Side-chain replacements in a nanobody against an Enterococcus DUF7736 protein

A phenylalanine projecting from a loop marked the binding site on the target, a DUF7736 domain-containing protein from Enterococcus. Beside it lay helices bearing histidines and hydrophobic side chains. All structures and binding effects described here were inferred by computation, not observed.

Target sequence: MTDQEKVIFSAYTSIYISSNISAMHEYIESKIKRTLFSHELIDPEVQKEIREKVSSDYNKIDVTERKKVERALYE

Starting nanobody, numbered sequentially along the chain: DVQLVESGGGSVQAGGSLRLSCAASGRTSSIKEMAWFRQAPGKEREFVVAIMMKSGATSYADSVKGRFTISVDNAKDTVYLQMNSLKPEDTAVYYCAAVVRYSYGGGGYDYWGLGTQVTVSS

Folding the sequences together gives this model.
Amino acid sequence: MTDQEKVIFSAYTSIYISSNISAMHEYIESKIKRTLFSHELIDPEVQKEIREKVSSDYNKIDVTERKKVERALYE
Amino acid sequence: DVQLVESGGGSVQAGGSLRLSCAASGRTSSIKEMAWFRQAPGKEREFVVAIMMKSGATSYADSVKGRFTISVDNAKDTVYLQMNSLKPEDTAVYYCAAVVRYSYGGGGYDYWGLGTQVTVSS
Repeated sequence: MTDQEKVIFSAYTSIYISSNISAMHEYIESKIKRTLFSHELIDPEVQKEIREKVSSDYNKIDVTERKKVERALYE
Repeated sequence: DVQLVESGGGSVQAGGSLRLSCAASGRTSSIKEMAWFRQAPGKEREFVVAIMMKSGATSYADSVKGRFTISVDNAKDTVYLQMNSLKPEDTAVYYCAAVVRYSYGGGGYDYWGLGTQVTVSS
């Protein structure tokens, strides 16, 4: 995965594999089109909004790469 | 590192006003967001208001909207909380908090002040 794909994967799955948290925060704000505050990061409704707005970009990541990471977490 | 010092707490009758200050010192240029939380005896600490230091964007808890206003003085690295129309339910220790690095696992704040007591009598 590229660095940007790791950002997208992390934002969608809540499995945080990106080392650049600031880039991920800015990416998410660009997708939801609003400011994202720290107290909101654990809110399930906010997490759902992020998933919905990021889903198009997430689906463009190579399926094999996505499944590798998801599989590693359940083993 | 960052240090946060609250001031301006005190006692006031219901309907009154108070202005809290939070002075930040240390590596203040790294602060992305500042916030106020409060904790009443026997209750969990609750979110009150936050401000993004760069954009000035704000988020208020519903219980304080229209009564509380956050503002910032970037020249002094200080945020203020103007509290109007105070109610006995606003009685709590008020804490200033700052974010330097977002935590997506916990949604936490990196630095906290020691708090300032606000007491609202009926």

The nanobody's Glu33, Ala50, Met52 and Ser59 surrounded that phenylalanine, Phe37, while its CDR3 loop reached the helices. Each variant was compared with the template, the best design up to that point.

Tyr104Gly appeared to impair predicted binding. In CDR3, the tyrosine had lain against target Tyr16, Ile21, Met24, His25, Ile28, Leu36 and Leu41 and hydrogen-bonded to His25. Glycine only grazed Tyr16 and Ile21, presumably leaving this largely hydrophobic pocket empty.

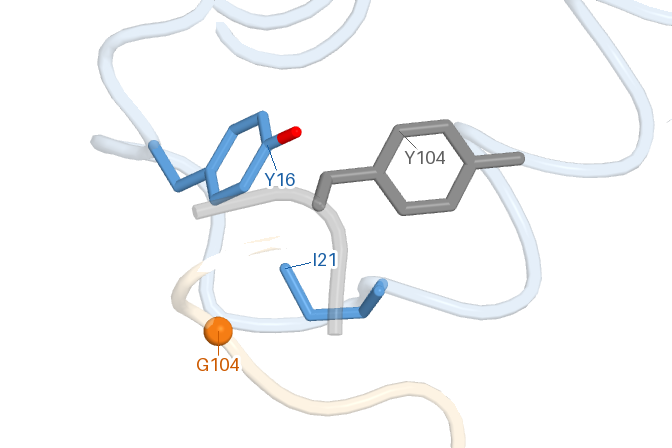
Tyr104Gly near target Tyr16 and Ile21, with the old side chain in gray, the new residue in orange and target residues in blue. The close-ups each come from a single predicted structure, whose polar contacts are dashed; the text follows the consensus of the predictions, so the two can differ.

Gly107Asn was evaluated next, and the computed call was neutral. This CDR3 position lost its backbone hydrogen bond to target Ser38, but nanobody Tyr109 gained one to the backbone of target His39, perhaps compensating. The template was retained.

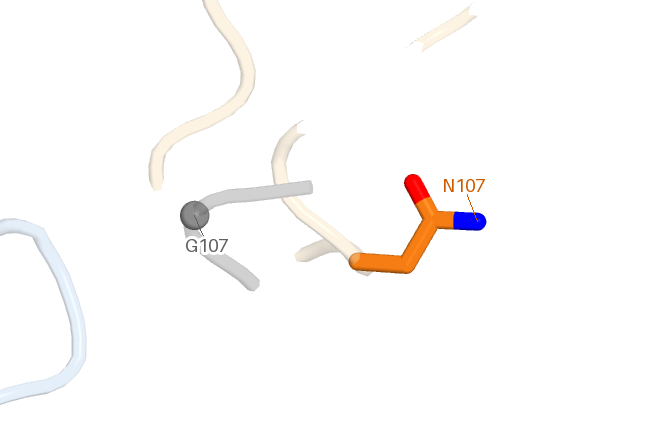
Gly107Asn, with no target residue close enough to be drawn.

Tyr102Phe/Tyr104Leu/Gly105Pro/Tyr109Ile gave a probable impairment in the model. Phe102 took over much of the pocket, while Leu104 kept to target Tyr16, Met24 and Leu41, without the hydrogen bond to His25. Pro105 met target Ser14, and Ile109 gave up the tyrosine's contact with Ser38. The rearranged loop apparently fitted less well, although no single replacement could be blamed.

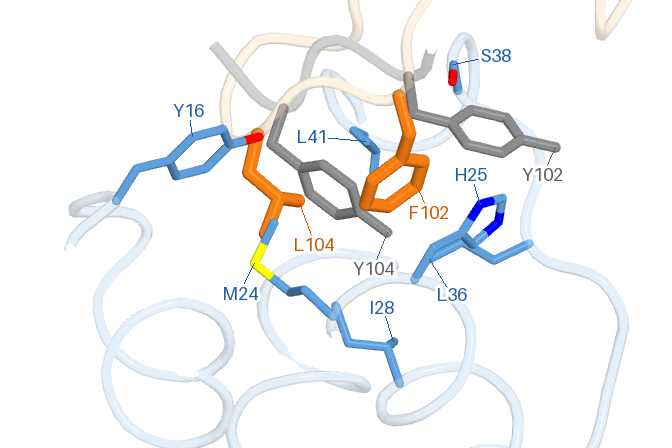
Tyr104Leu and Tyr102Phe with target Tyr16, Met24, His25, Ile28, Leu36, Ser38 and Leu41.

Through Thr58Arg/Ser103Asp/Tyr104Val/Gly105Val, predicted affinity fell. Val105 rested on target Tyr16, but Val104 made no lasting contact and was probably too short for the pocket. Positions 58 and 103 were peripheral before and after.

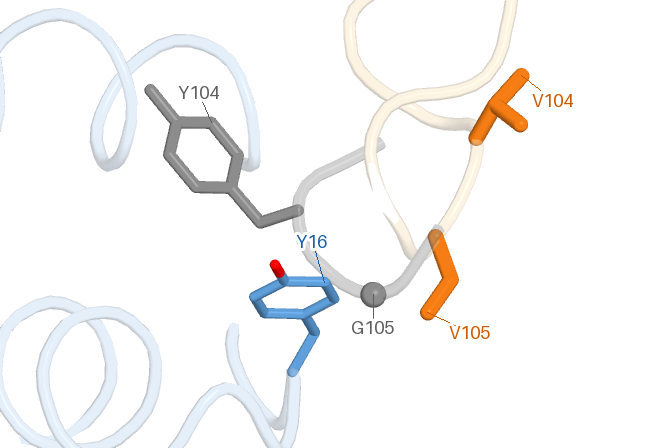
Tyr104Val and Gly105Val beside target Tyr16.

Tyr102Ser/Tyr104Pro appeared to impair modelled binding severely. No reliable complex was obtained, plausibly because both rings that had lain against target His25 and Leu41 were removed together.

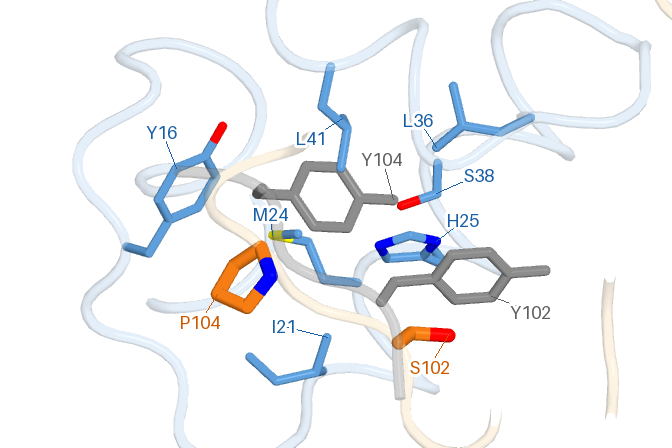
Tyr104Pro and Tyr102Ser with target Tyr16, Ile21, Met24, His25, Leu36, Ser38 and Leu41.

For Met52Arg/Ser103Asn, the computed call was favorable. In CDR2, methionine had rested on target Thr35 and Phe37. Arginine kept Thr35, formed a salt bridge with Glu29, and hydrogen-bonded to His25 and the Leu36 backbone. Its long, positively charged side chain suited these polar partners and was the likelier cause, since position 103 still only brushed target Leu41. Both replacements entered the template.

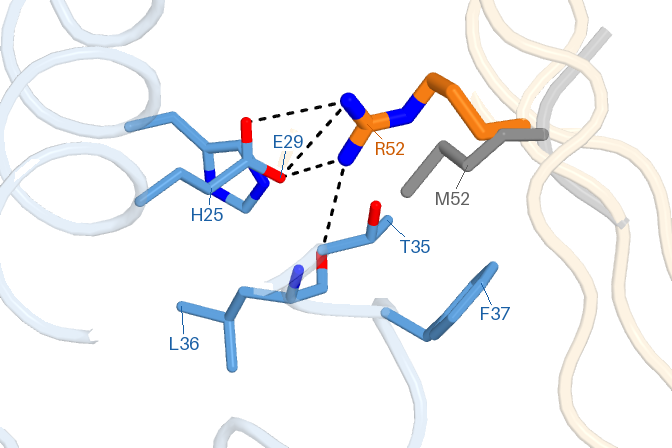
Met52Arg with target His25, Glu29, Thr35, Leu36 and Phe37.

Met53Leu/Ser55Asn/Tyr104Asn/Gly108Tyr gave a probable large impairment in the model. Asn55 gained a hydrogen bond to target Thr35, Tyr108 kept the backbone bond to Ser38, and position 53 stayed out of contact. The small, polar Asn104 retained only target Tyr16, so the vacated pocket probably outweighed any gain.

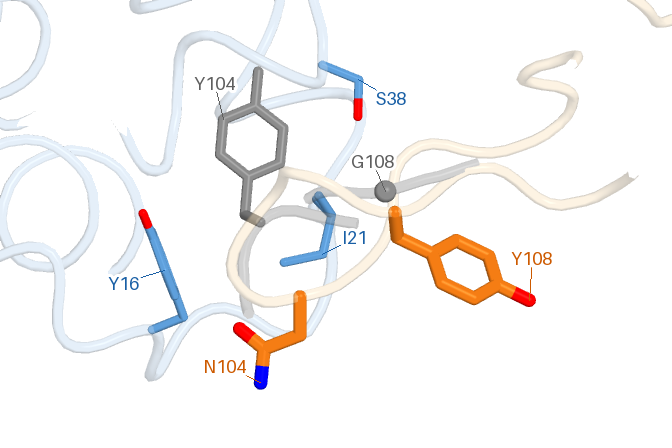
Tyr104Asn and Gly108Tyr with target Tyr16, Ile21 and Ser38.

With Lys32Thr/Ala57Gly, predicted affinity fell sharply, and the binder could not be placed reliably. Lys32 in CDR1 had only skimmed target Ser22, and Ala57 in CDR2 had rested on Thr35. Glycine may have loosened CDR2, but such modest contacts did not explain so large a loss.

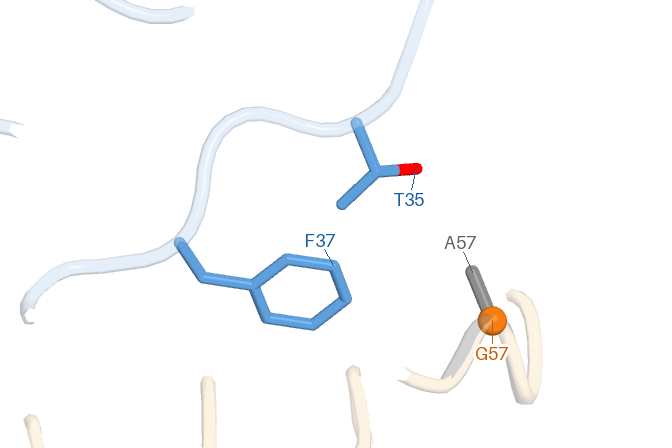
Ala57Gly, overlaid on the template's pose, near target Thr35 and Phe37.

Arg101Gln appeared to have no effect on predicted binding. This CDR3 arginine had no persistent partner, and glutamine merely grazed target Ile21. The template was unchanged.

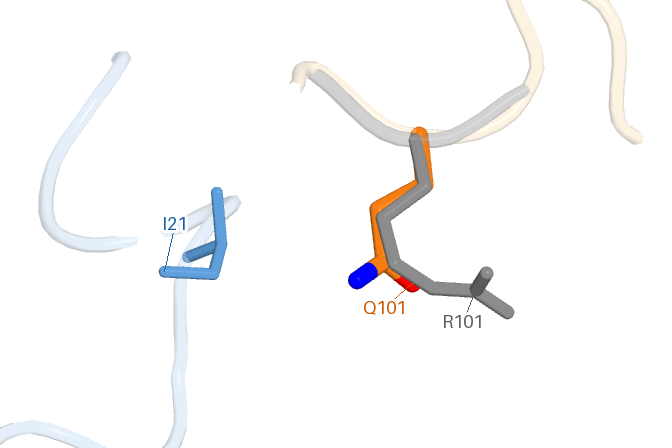
Arg101Gln near target Ile21.

The computed call on Arg52Ile/Ser59Gly/Tyr102Lys/Tyr109Phe was strongly unfavorable. No dependable pose emerged. Isoleucine could not reproduce the arginine's polar bonds, but side chains that had met target Phe37, His25 and Ser38 changed too, so the cause remained unresolved.

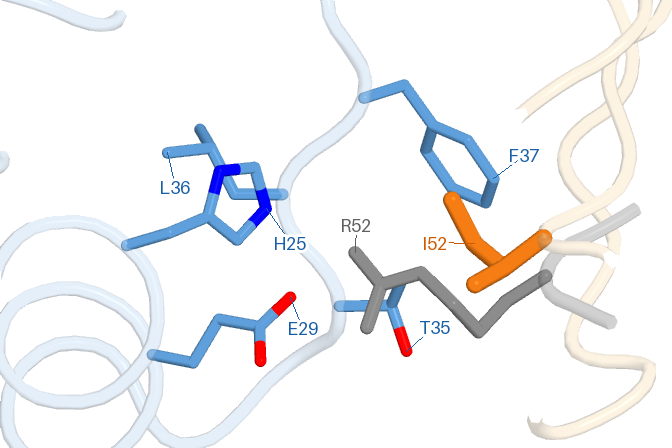
Arg52Ile with target His25, Glu29, Thr35, Leu36 and Phe37.

Tyr104Trp was a probable wash in the model. Tryptophan occupied much the same pocket and kept the hydrogen bond to target His25, losing Ile21 while reaching Leu36 and Ile50. Either large aromatic with a hydrogen-bonding group seemed to serve, and tyrosine stayed.

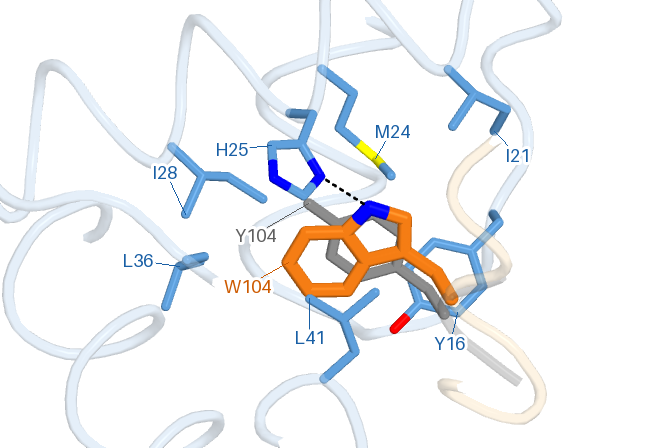
Tyr104Trp with target Tyr16, Ile21, Met24, His25, Ile28, Leu36 and Leu41.

Through Glu33Tyr/Tyr109Leu, expected affinity dropped steeply, leaving no credible pose. Glu33 in CDR1 had lain against target Phe37 and hydrogen-bonded to the Ser38 backbone, while Tyr109 also touched Ser38. A bulky ring at 33 may have crowded this region, though its effect was not isolated.

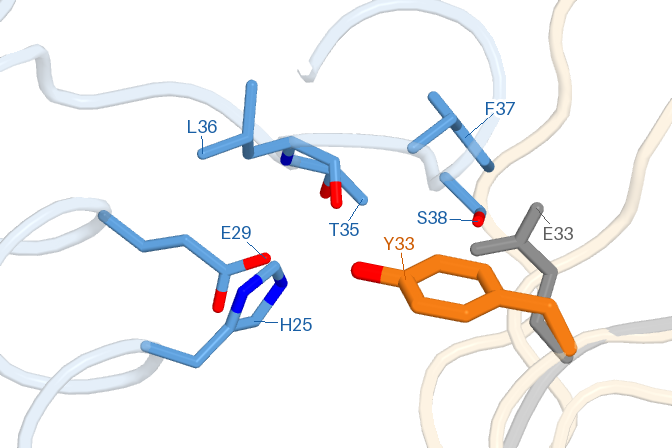
Glu33Tyr, overlaid on the template's pose, with target His25, Glu29, Thr35, Leu36, Phe37 and Ser38.

Arg52Tyr/Ser59Thr appeared to weaken predicted binding greatly. Thr59 touched target Phe37 as serine had. Tyr52 lay against Thr35 and Phe37 but lost the Glu29 salt bridge and the hydrogen bonds to His25 and Leu36, suggesting that packing was a poor substitute for them.

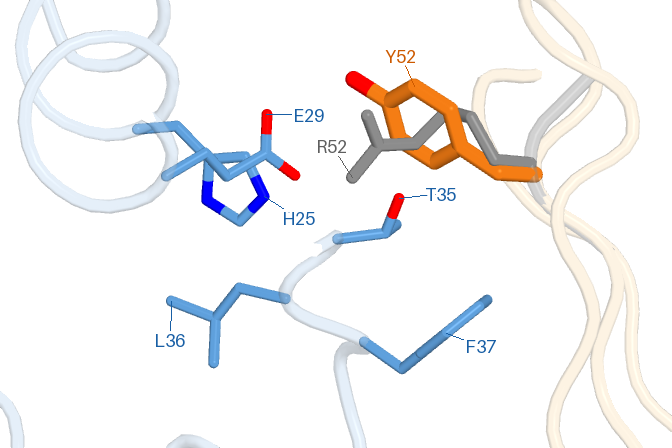
Arg52Tyr with target His25, Glu29, Thr35, Leu36 and Phe37.

Glu33Pro/Arg52Leu/Ala57Val/Tyr109Gln drew a strongly unfavorable computed call. The complex could not be modelled with confidence. Neither proline nor leucine could supply the side-chain polar bonds made at 33 and 52, and the residues facing target Thr35 and Ser38 were altered as well.

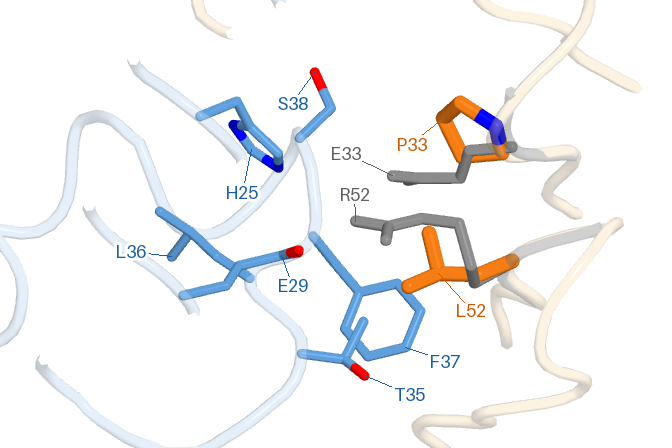
Arg52Leu and Glu33Pro, overlaid on the template's pose, with target His25, Glu29, Thr35, Leu36, Phe37 and Ser38.

Ala57Leu/Val99Asn gave a probable severe impairment in the model, again without a trustworthy pose. Leucine may have been too large where alanine met target Thr35. Alternatively, replacing Val99, which only brushed target Ser38, may have disturbed the base of CDR3.

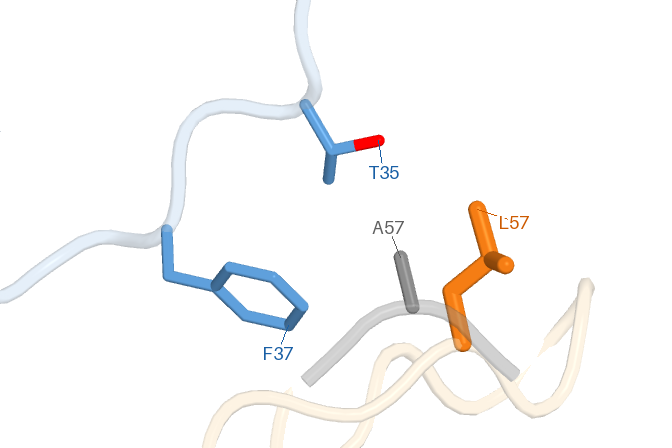
Ala57Leu near target Thr35 and Phe37.

Through Gly106Asn, predicted affinity rose. Both residues only grazed target Ile42, so the contacts did not explain the gain, although replacing a glycine might have restrained the flexible CDR3. Asn106 joined the template.

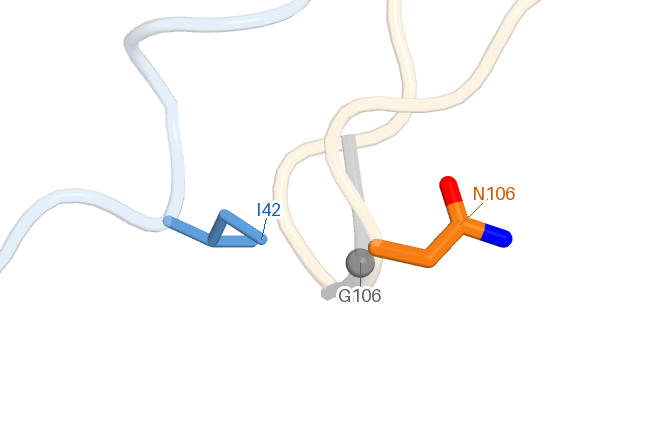
Gly106Asn near target Ile42.

Ala50Glu/Arg101Gln/Gly105Val/Gly108Lys appeared to improve modelled binding. In CDR2, alanine had touched only target Phe37, whereas the longer Glu50 also reached Ser38 and His39 and hydrogen-bonded to the His39 backbone, as Tyr109 now did too. Val105 rested on target Tyr16, and Gln101 grazed Ile21. The backbone bonds from nanobody positions 107 and 108 to Ser38 were lost. The new contacts presumably outweighed these losses, but credit could not be apportioned. All four replacements were carried forward.

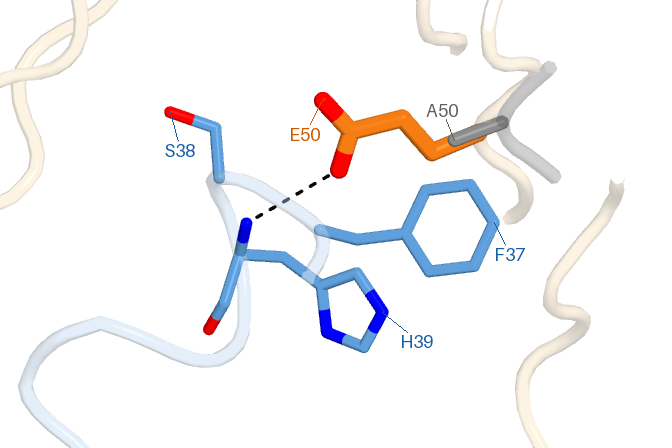
Ala50Glu with target Phe37, Ser38 and His39.

For Glu33Asp/Asn103Asp, the computed call was neutral. The shorter Asp33 kept target Phe37 but lost the bond to the Ser38 backbone, which nanobody Glu50 picked up, perhaps in compensation. Arg52 lost its bond to target His25, and position 103 remained peripheral. The template stood.

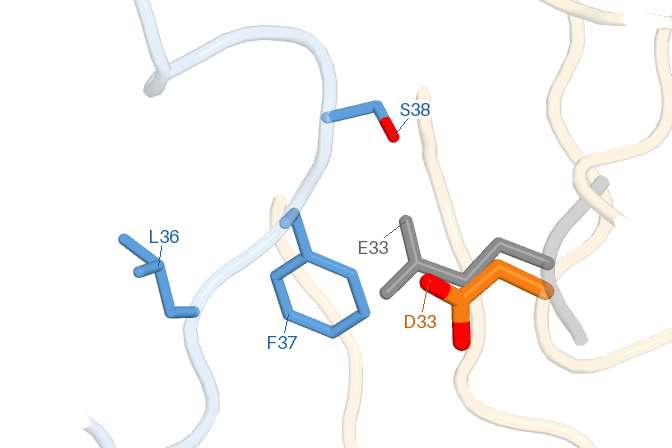
Glu33Asp with target Leu36, Phe37 and Ser38.

The best design therefore carried Ala50Glu/Met52Arg/Arg101Gln/Ser103Asn/Gly105Val/Gly106Asn/Gly108Lys. It was predicted to bind far better than the starting nanobody, with a confidently modelled interface.

Final sequence: DVQLVESGGGSVQAGGSLRLSCAASGRTSSIKEMAWFRQAPGKEREFVVEIRMKSGATSYADSVKGRFTISVDNAKDTVYLQMNSLKPEDTAVYYCAAVVQYNYVNGKYDYWGLGTQVTVSS

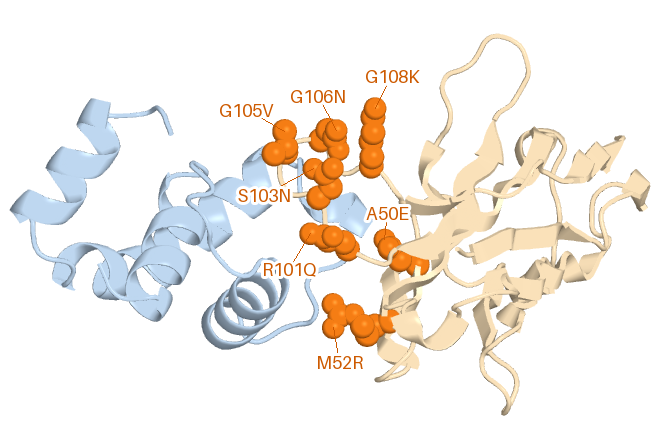
The final complex, with the target in pale blue, the binder in pale orange and side chains that differ from the start as orange spheres.

The predictions favored a binder with tyrosine or tryptophan at 104, filling the target's hydrophobic pocket and hydrogen-bonding to His25, and with Tyr102 alongside. They favored arginine at 52, facing target Glu29 and the Leu36 backbone. Around target Phe37, Ser38 and His39, the best design placed acidic residues at 33 and 50, small ones at 57 and 59, and Tyr109, although these preferences came from combined replacements. Asn106 was favored for reasons that remained unclear, while positions 101 and 107 tolerated the replacements tried. The changes to avoid were a smaller residue at 104, an uncharged hydrophobic or aromatic residue at 52 and, less certainly, the loss of Ala57 or of the acid at 33.